User: A tyrosine on one helix of the target, the GxxExxY protein from the Microgenomates group, lies against a helix of this minibinder. What else forms the site?

Target: MKNQQSDKILYKELSYQIVGALFDAFKSLGSNYQEKYCQRAVEIFLIKRKIPFKREVPVKIAIDNNLIGRHFLDFLISDSVILELKKGNKDNMSDVKQVLMYLKTTGLKLGILAYFGSNGVTYKRIINSDSRHSQMNS

Starting binder: MAEKIKQIIYDIGKAALKKKHPELSDKEIEKYANQFVEMMLNDNYIVKPDGTGLSGGEYIEELAKLGLESKETKDFLEEASSMAELMASFYVR

Predicted structure:
């Protein structure tokens, strides 16, 4: 569907399924595994929930049309939501800024930054409220 | 007005908790609803059209200037309802 209400319903349902997969993955693995194993566990539970996703999706980084490198998204879920996983408990603004950059570059509206910590999984929502705003009023 | 928006978020959290977990005491519900408000303030980030990234708390201050009836405030509170369902389903179980 193409209207705003359909988009809101999609993101609500996807967020629920993604967060569910994160919690399922932590329940299965516990806290003693490297980040790559956390990523693999999340893959398993996304598949079990029948949520399509792509791994290691490239995002080009450029300055004035000069390519300086690429970042690779951990997950692009349903071609709509970026999911990035980190091992640890810490609040890290550099991780948030990285997901903000991914959203601005891709034009996507929602990123989820998940932390697999010692006592559970936590996550942050990063929302690109309107990357195409036509008015630059100050 | 920012405190009014935070109170609405708190009430949204309480409602979701009571619906999903009618067995919880009032004290437990208040504890989780307070945690929900903290999640909305500190674990929610919004990118404005100009590229500025705001925490949920900073964004609520901007919403307070727009008022409760603005599209931006209504959309944010709708997101809060969705996040409250997530918290009730996964953080309390």
């Amino acid at each position: 569907m193409k209207n705003q209400q359909s988009d809101k319903i999609l993101y609500k349902e996807l967020s629920y399924q993604i967060v569910g997969a994160l919690f399922d993955a932590f329940k299965s693995l516990g806290s003693n595994y490297q980040e790559k194993y956390c990523q693999r566990a999340v893959e398993i539970f996304l598949i079990k929930r029948k949520i399509p996703f792509k791994r290691e999706v490239p995002v080009k980084i450029a300055i004035d049309n000069n390519l300086i490198g690429r970042h690779f998204l951990d997950f692009l879920i349903s071609d709509s939501v970026i999911l990035e996983l980190k091992k640890g408990n810490k609040d890290n603004m550099s991780d948030v800024k990285q997901v903000l950059m991914y959203l601005k570059t891709t034009g996507l509206k929602l990123g989820i930054l998940a932390y697999f910590g010692s006592n559970g999984v936590t996550y942050k929502r990063i929302i690109n409220s309107d990357s195409r705003h036509s008015q630059m009023n100050s | 007005m920012a405190e009014k928006i935070k109170q609405i978020i708190y009430d949204i959290g309480k409602a979701a908790l009571k619906k999903k977990h009618p067995e919880l005491s009032d004290k437990e519900i208040e504890k989780y609803a307070n945690q929900f408000v903290e999640m909305m303030l500190n674990d929610n980030y919004i990118v404005k059209p100009d590229g500025t990234g705001l925490s949920g708390g900073e964004y609520i201050e901007e919403l307070a200037k727009l008022g409760l009836e603005s599209k931006e405030t209504k959309d944010f509170l709708e997101e809060a309802s969705s996040m409250a369902e997530l918290m009730a389903s996964f953080y309390v179980r």

Expert: That tyrosine, Y16, shares a nonpolar patch with the target's V19, G20 and F23, under binder helix 4. Binder strand 1 pairs with the target's backbone from R125 to S129. The structures and binding effects, however believable, are computed rather than measured. Each mutant is compared with the parent, the best design so far.

User: Binder F90, in helix 4, rests on all four residues of that patch. Would one expect F90→D to bind less well than the parent?

Expert: Yes, predicted binding is weaker, and no reliable pose emerges. A small, charged side chain is probably a poor cover for a nonpolar surface.

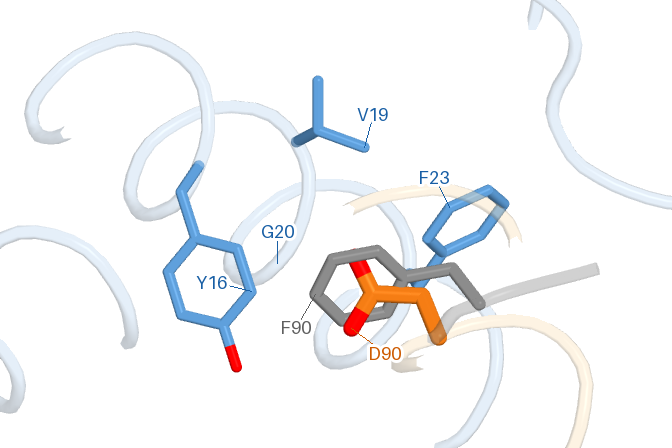
F90→D beside target Y16, V19, G20 and F23, with the old side chain gray, the new one orange and target residues blue. In every panel, a dashed line is a polar contact in that particular model; a bond that most other predictions lack is treated as absent in the text.

User: Binder E85, on the same helix, forms a salt bridge with target K12. Up, down or flat: predicted binding after E85→V?

Expert: Down. The mutant cannot be placed with confidence. Valine has no charge and fits helices poorly, and either could matter.

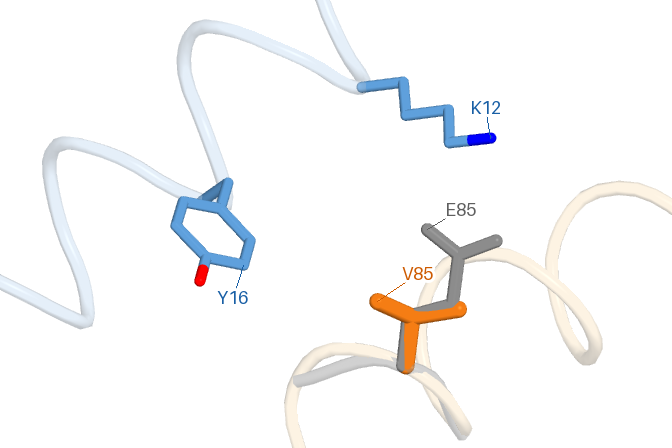
E85→V laid onto the parent's pose, near target K12 and Y16.

User: Binder loop residue D43 forms a salt bridge with target K124 and a backbone hydrogen bond with R125, but lies near the like-charged target D91. Does D43→L reduce predicted affinity?

Expert: Yes, it reduces it, leaving the pose uncertain. The attraction to K124 may outweigh any repulsion from D91.

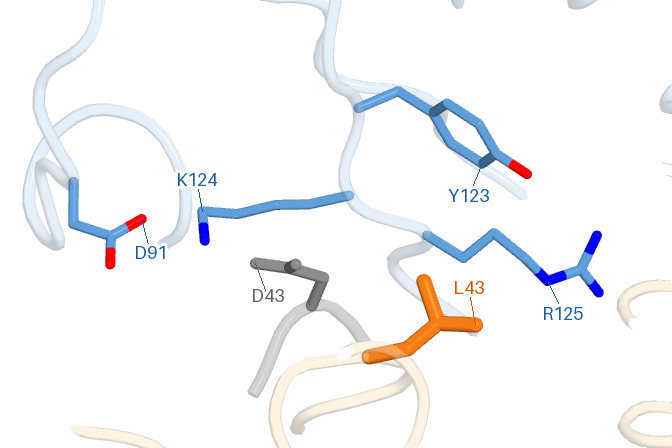
D43→L laid onto the parent's pose, near target D91, K124 and R125.

User: Binder Y91, in helix 4, lies against target F23 and Y123. How would modelled binding shift with Y91→Q?

Expert: It would likely weaken. There is no dependable pose to inspect, but glutamine presumably cannot replace the packing between aromatic rings.

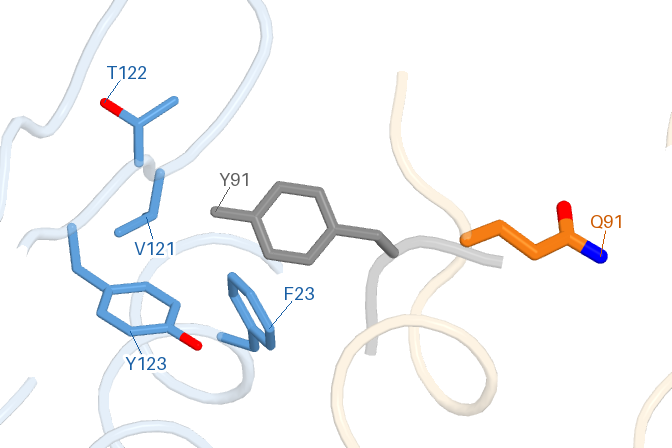
Y91→Q with target F23, V121, T122 and Y123.

User: Back at binder F90, on the patch around target Y16, would one expect F90→L to bind less well?

Expert: Yes, it is predicted to bind less well, with no settled pose. Leucine is nonpolar too, so the ring's size or flatness seems to count.

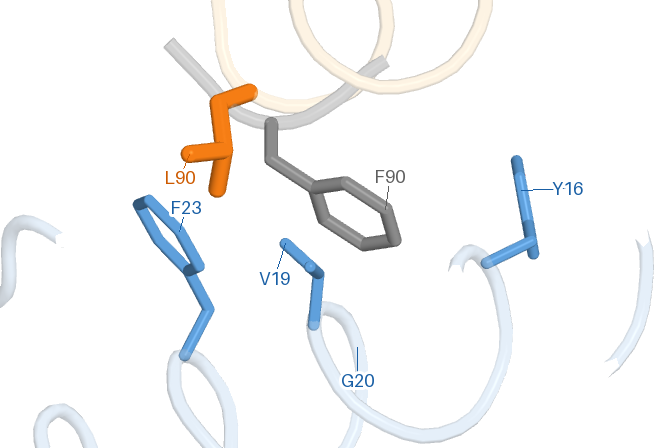
F90→L laid onto the parent's pose, near target Y16, V19, G20 and F23.

User: Binder V47, in strand 1, touches target L100, I127 and N128, and its backbone bonds to I127 and S129. Is predicted binding up, down or flat after V47→I?

Expert: Up, and this mutant becomes the parent. I47 keeps the backbone bonds and meets target L100, L103, K104 and N128, while the backbone of binder G51 gains a hydrogen bond to K104. The extra carbon probably reaches further toward that target helix while still suiting a strand.

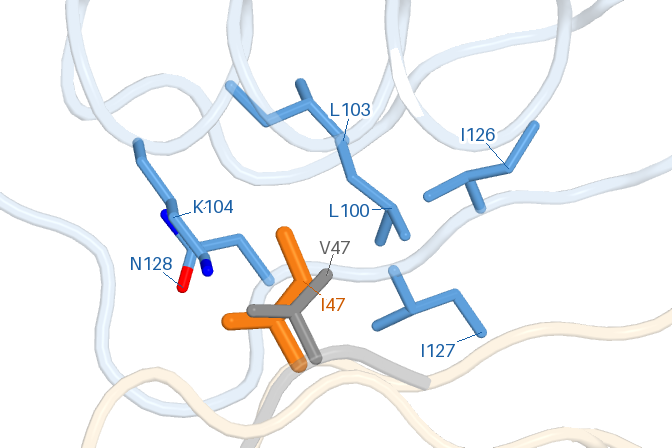
V47→I among target L100, L103, K104, I126, I127 and N128.

User: Binder G51, in strand 2, now makes that bond to target K104. Does G51→W reduce modelled affinity?

Expert: Yes, sharply, and the binder's placement becomes unclear. There may be no room for tryptophan, or the backbone may need glycine's flexibility.

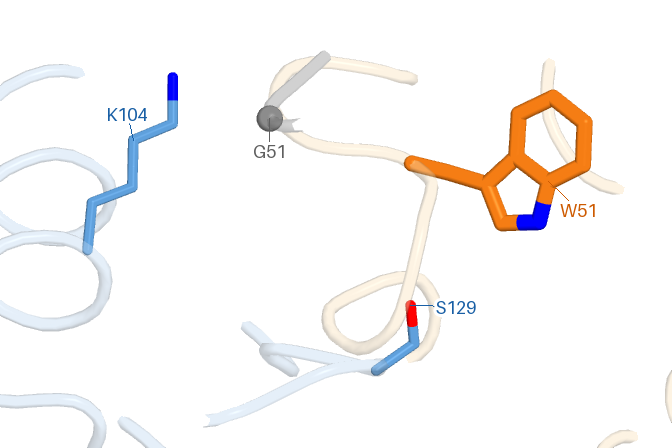
G51→W laid onto the parent's pose, near target K104 and S129.

User: Binder F90 still covers target Y16, V19, G20 and F23. How would predicted binding shift if the binder took on F90→I?

Expert: It would likely weaken greatly, with no trustworthy pose. Like leucine, isoleucine lacks a broad ring, which may be needed to lie over the space left by target G20.

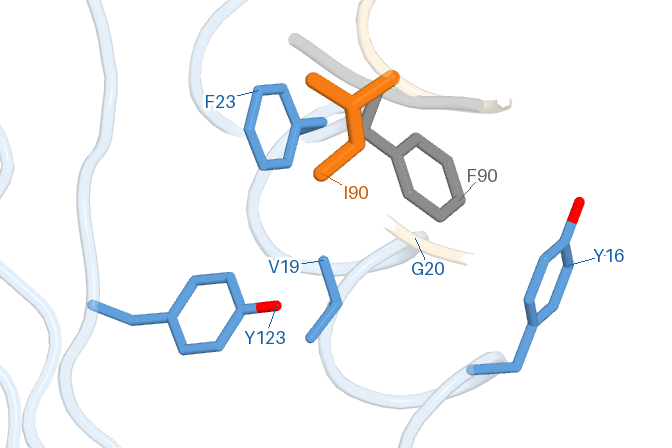
F90→I laid onto the parent's pose, near target Y16, V19, G20 and F23.

User: Binder S82, in helix 4, only grazes target K12 in this parent. Would one expect the S82→L mutant to bind less well?

Expert: No, it is predicted to bind far better, and the swap is carried forward. L82 nestles against target Y11, K12 and Y16, and binder E79 gains a hydrogen bond to Y11. Leucine probably fills a gap between the rings and the lysine's hydrocarbon stem that serine leaves open.

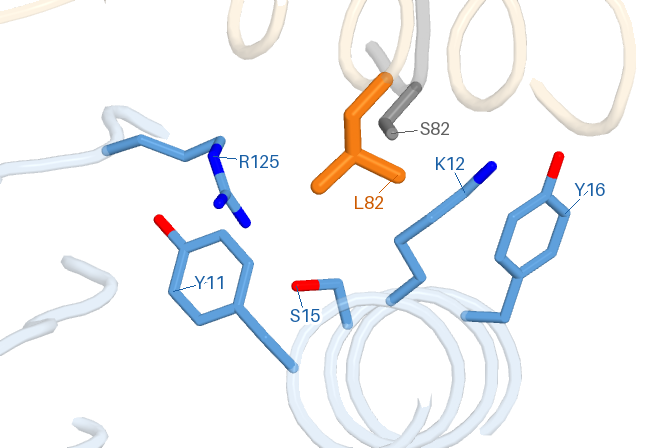
S82→L with target Y11, K12, S15 and Y16.

User: Binder D43 retains its salt bridge to target K124 and its backbone bond to R125. Up, down or flat: computed binding after D43→R?

Expert: Far down, without a credible pose. Arginine would bring positive charge near target K124 and K90. Together with the leucine mutant, this suggests that the spot prefers an acid.

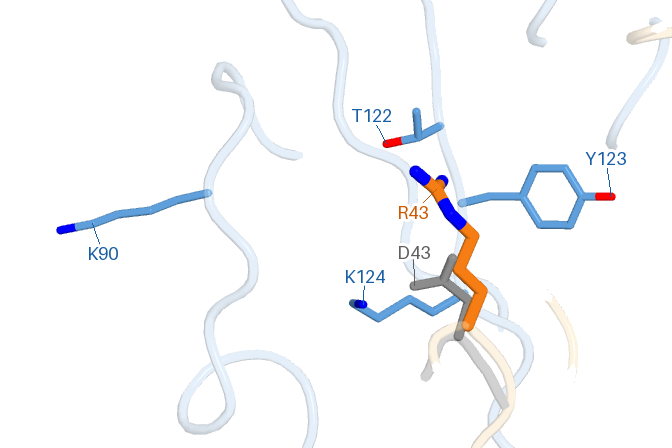
D43→R with target K90, T122, Y123 and K124.

User: Binder K48, in strand 1, just brushes target S129. Does K48→N lower predicted affinity?

Expert: Yes, by a lot, and the pose is unresolved. So faint a contact does not explain the drop, though asparagine's low preference for strands might contribute.

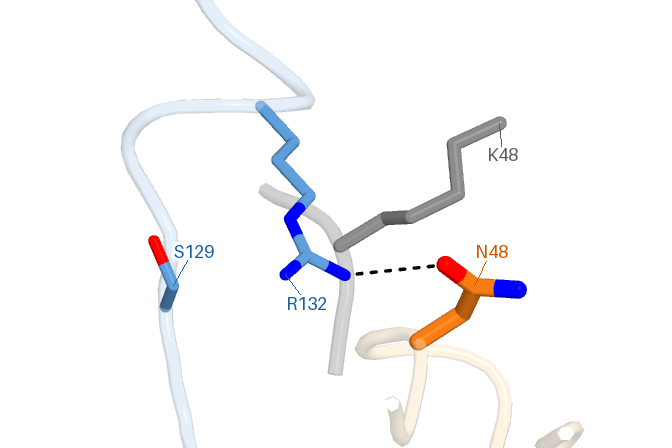
K48→N with target S129 and R132.

User: How would computed binding shift if that same lysine, at the edge of target S129, took the swap K48→H?

Expert: It would likely weaken. H48 skims S129 much as lysine does, but binder I47 loses a contact it has with target I126 in the parent. Position 48 may therefore influence how the strand sits.

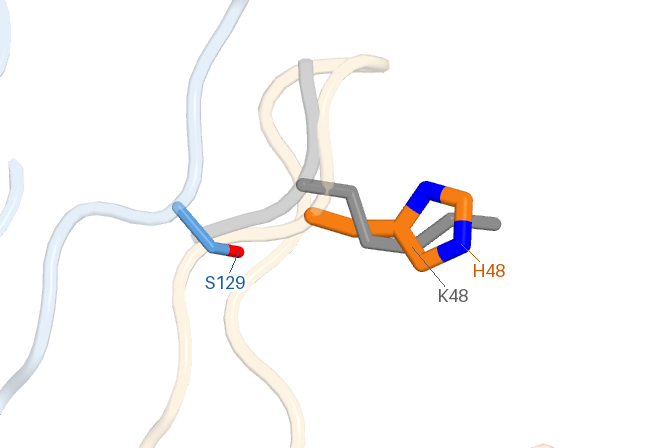
K48→H beside target S129.

User: Binder E78, in helix 4, forms a salt bridge with target K8. Would one expect the E78→M mutant to bind less well?

Expert: Yes, binding is predicted to weaken. M78 gives up the bridge and scarcely reaches target I9. Binder E79 and L82 lose their contacts with target Y11, as does binder I47 with target I126. The charge pair may help hold this part of the helix in place.

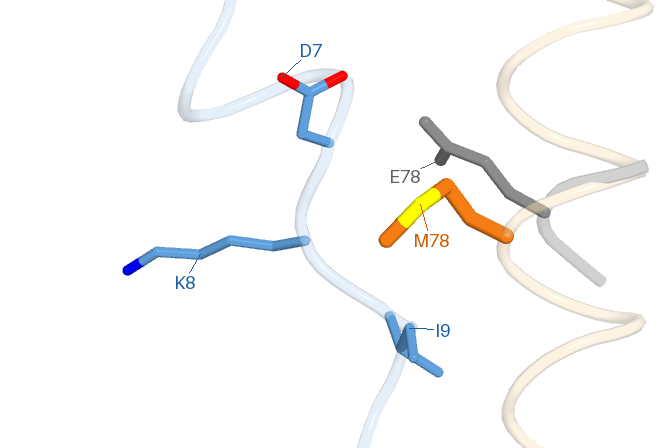
E78→M with target D7, K8 and I9.

User: Binder N42, in helix 2, hydrogen-bonds through its backbone to target K124. Does predicted binding go up, go down or stay flat after N42→Q?

Expert: Down, steeply. Q42 keeps that bond, while binder E79 and L82 lose their hold on target Y11. The effect may be indirect, since the local contacts do not account for it.

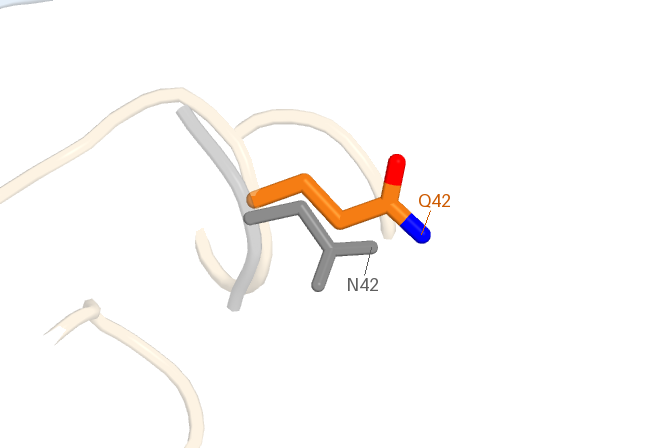
N42→Q, with no target residue close enough to be drawn.

User: Binder L82 sits against target Y11, K12 and Y16. Does L82→I reduce computed affinity?

Expert: No, it leaves it about as is, and the parent stays. Of those three, I82 touches only K12. Binder I47 parts from target I126 and binder E79 loses its bond to target Y11, while binder Y91 gains a hydrogen bond to the backbone of target V121. That gain may offset the losses.

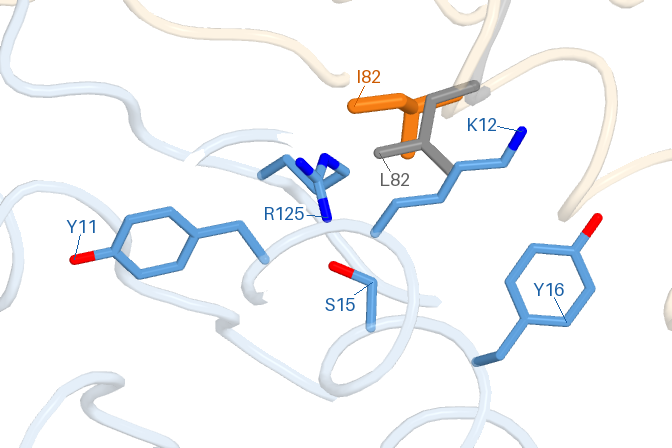
L82→I with target Y11, K12, S15 and Y16.

User: Binder N44, in strand 1, has only glancing contact with target R125 and I127. How would predicted binding shift with N44→V?

Expert: It would probably strengthen, making this the new parent. V44 touches the same residues just as lightly, but binder I46 now leans on target I127. Valine favors strands and may steady this one. Binder E85 loses its salt bridge to target K12, so that bridge appears dispensable here.

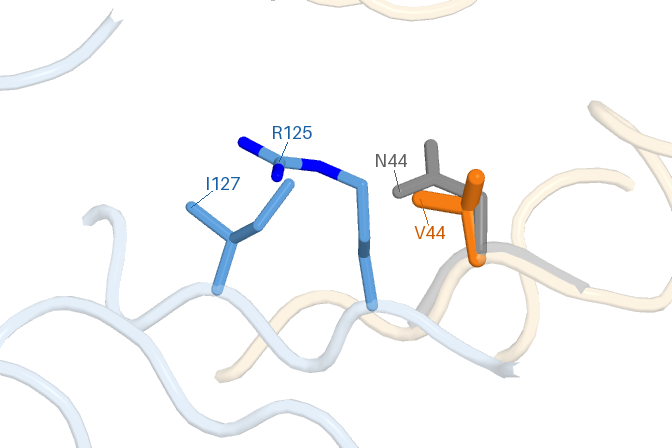
N44→V with target R125 and I127.

User: In this parent, binder L82 still meets target Y11, K12 and Y16. Would one expect the L82→I mutant to bind less well now?

Expert: No, predicted binding is comparable, and leucine is kept. I82 contacts Y11 and K12, binder Y45 picks up target K124, and binder E85 regains its bridge to K12. Either nonpolar side chain seems to fill the space adequately.

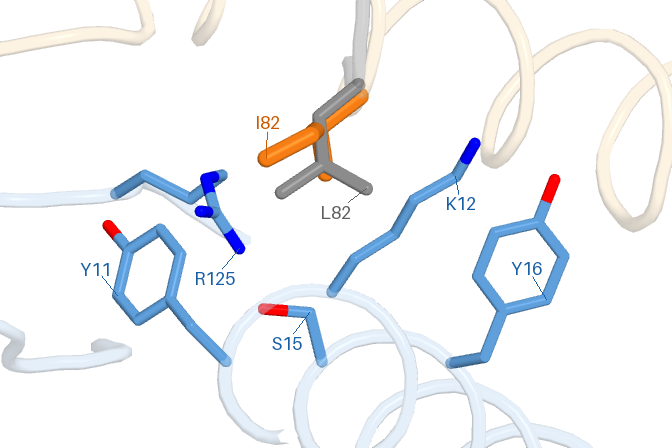
L82→I near target Y11, K12, Y16 and R125.

User: And binder F90, over target Y16, V19, G20 and F23: is predicted binding up, down or flat after F90→L in this parent?

Expert: Far down. L90 reaches V19 and F23 but loses Y16 and G20. Binder Y45 gains contact with target K124 and binder E85 bridges to target K12, yet these apparently cannot make up for a partly uncovered patch.

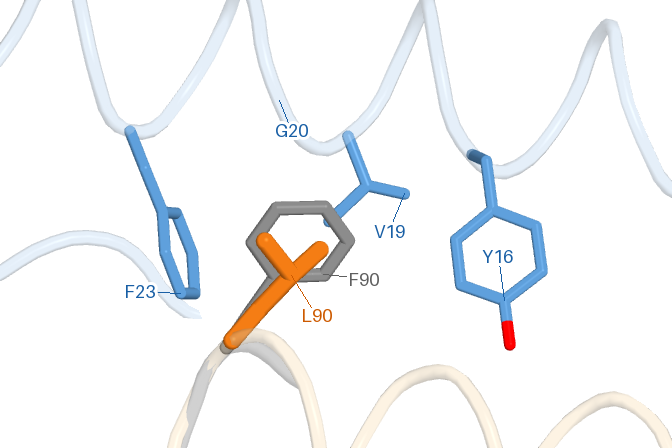
F90→L with target Y16, V19, G20 and F23.

User: Which design comes out best, and what does this target want from a binder?

Expert: The best carries V47→I, S82→L and N44→V. It is predicted to bind far better than the start, with a confidently modelled interface.

Its sequence: MAEKIKQIIYDIGKAALKKKHPELSDKEIEKYANQFVEMMLNDVYIIKPDGTGLSGGEYIEELAKLGLESKETKDFLEEASLMAELMASFYVR

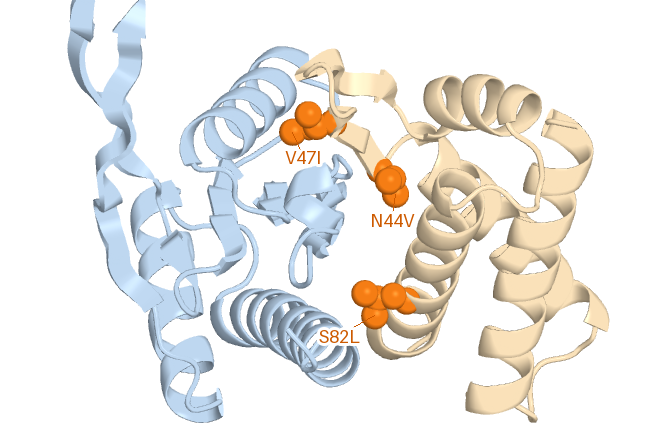
The whole final complex, with the target pale blue, the binder pale orange and side chains that differ from the start as orange spheres.

On binder helix 4, the predictions favor a nonpolar face: phenylalanine at 90 across the patch around target G20, tyrosine at 91 against target F23 and Y123, and leucine or isoleucine at 82 by target Y11 and K12. Binder L86 lies between them, though no swap tests it.

On binder strand 1, Y45 and I47 supply the backbone pairing. The predictions favor isoleucine at 47, reaching target L100, L103 and K104, and valine at 44, probably for the strand's shape. They also favor acids at binder 43, facing target K90 and K124, at 78, facing target K8, and at 85, which ends up hydrogen-bonded to target Y16.

They disfavor replacing those acids with nonpolar side chains, putting positive charge at 43, removing the ring at 90 or 91, and putting tryptophan in place of binder G51. Binder N42 and K48 are also best kept: their side chains have little contact with the target, yet every swap tried there lowers predicted binding.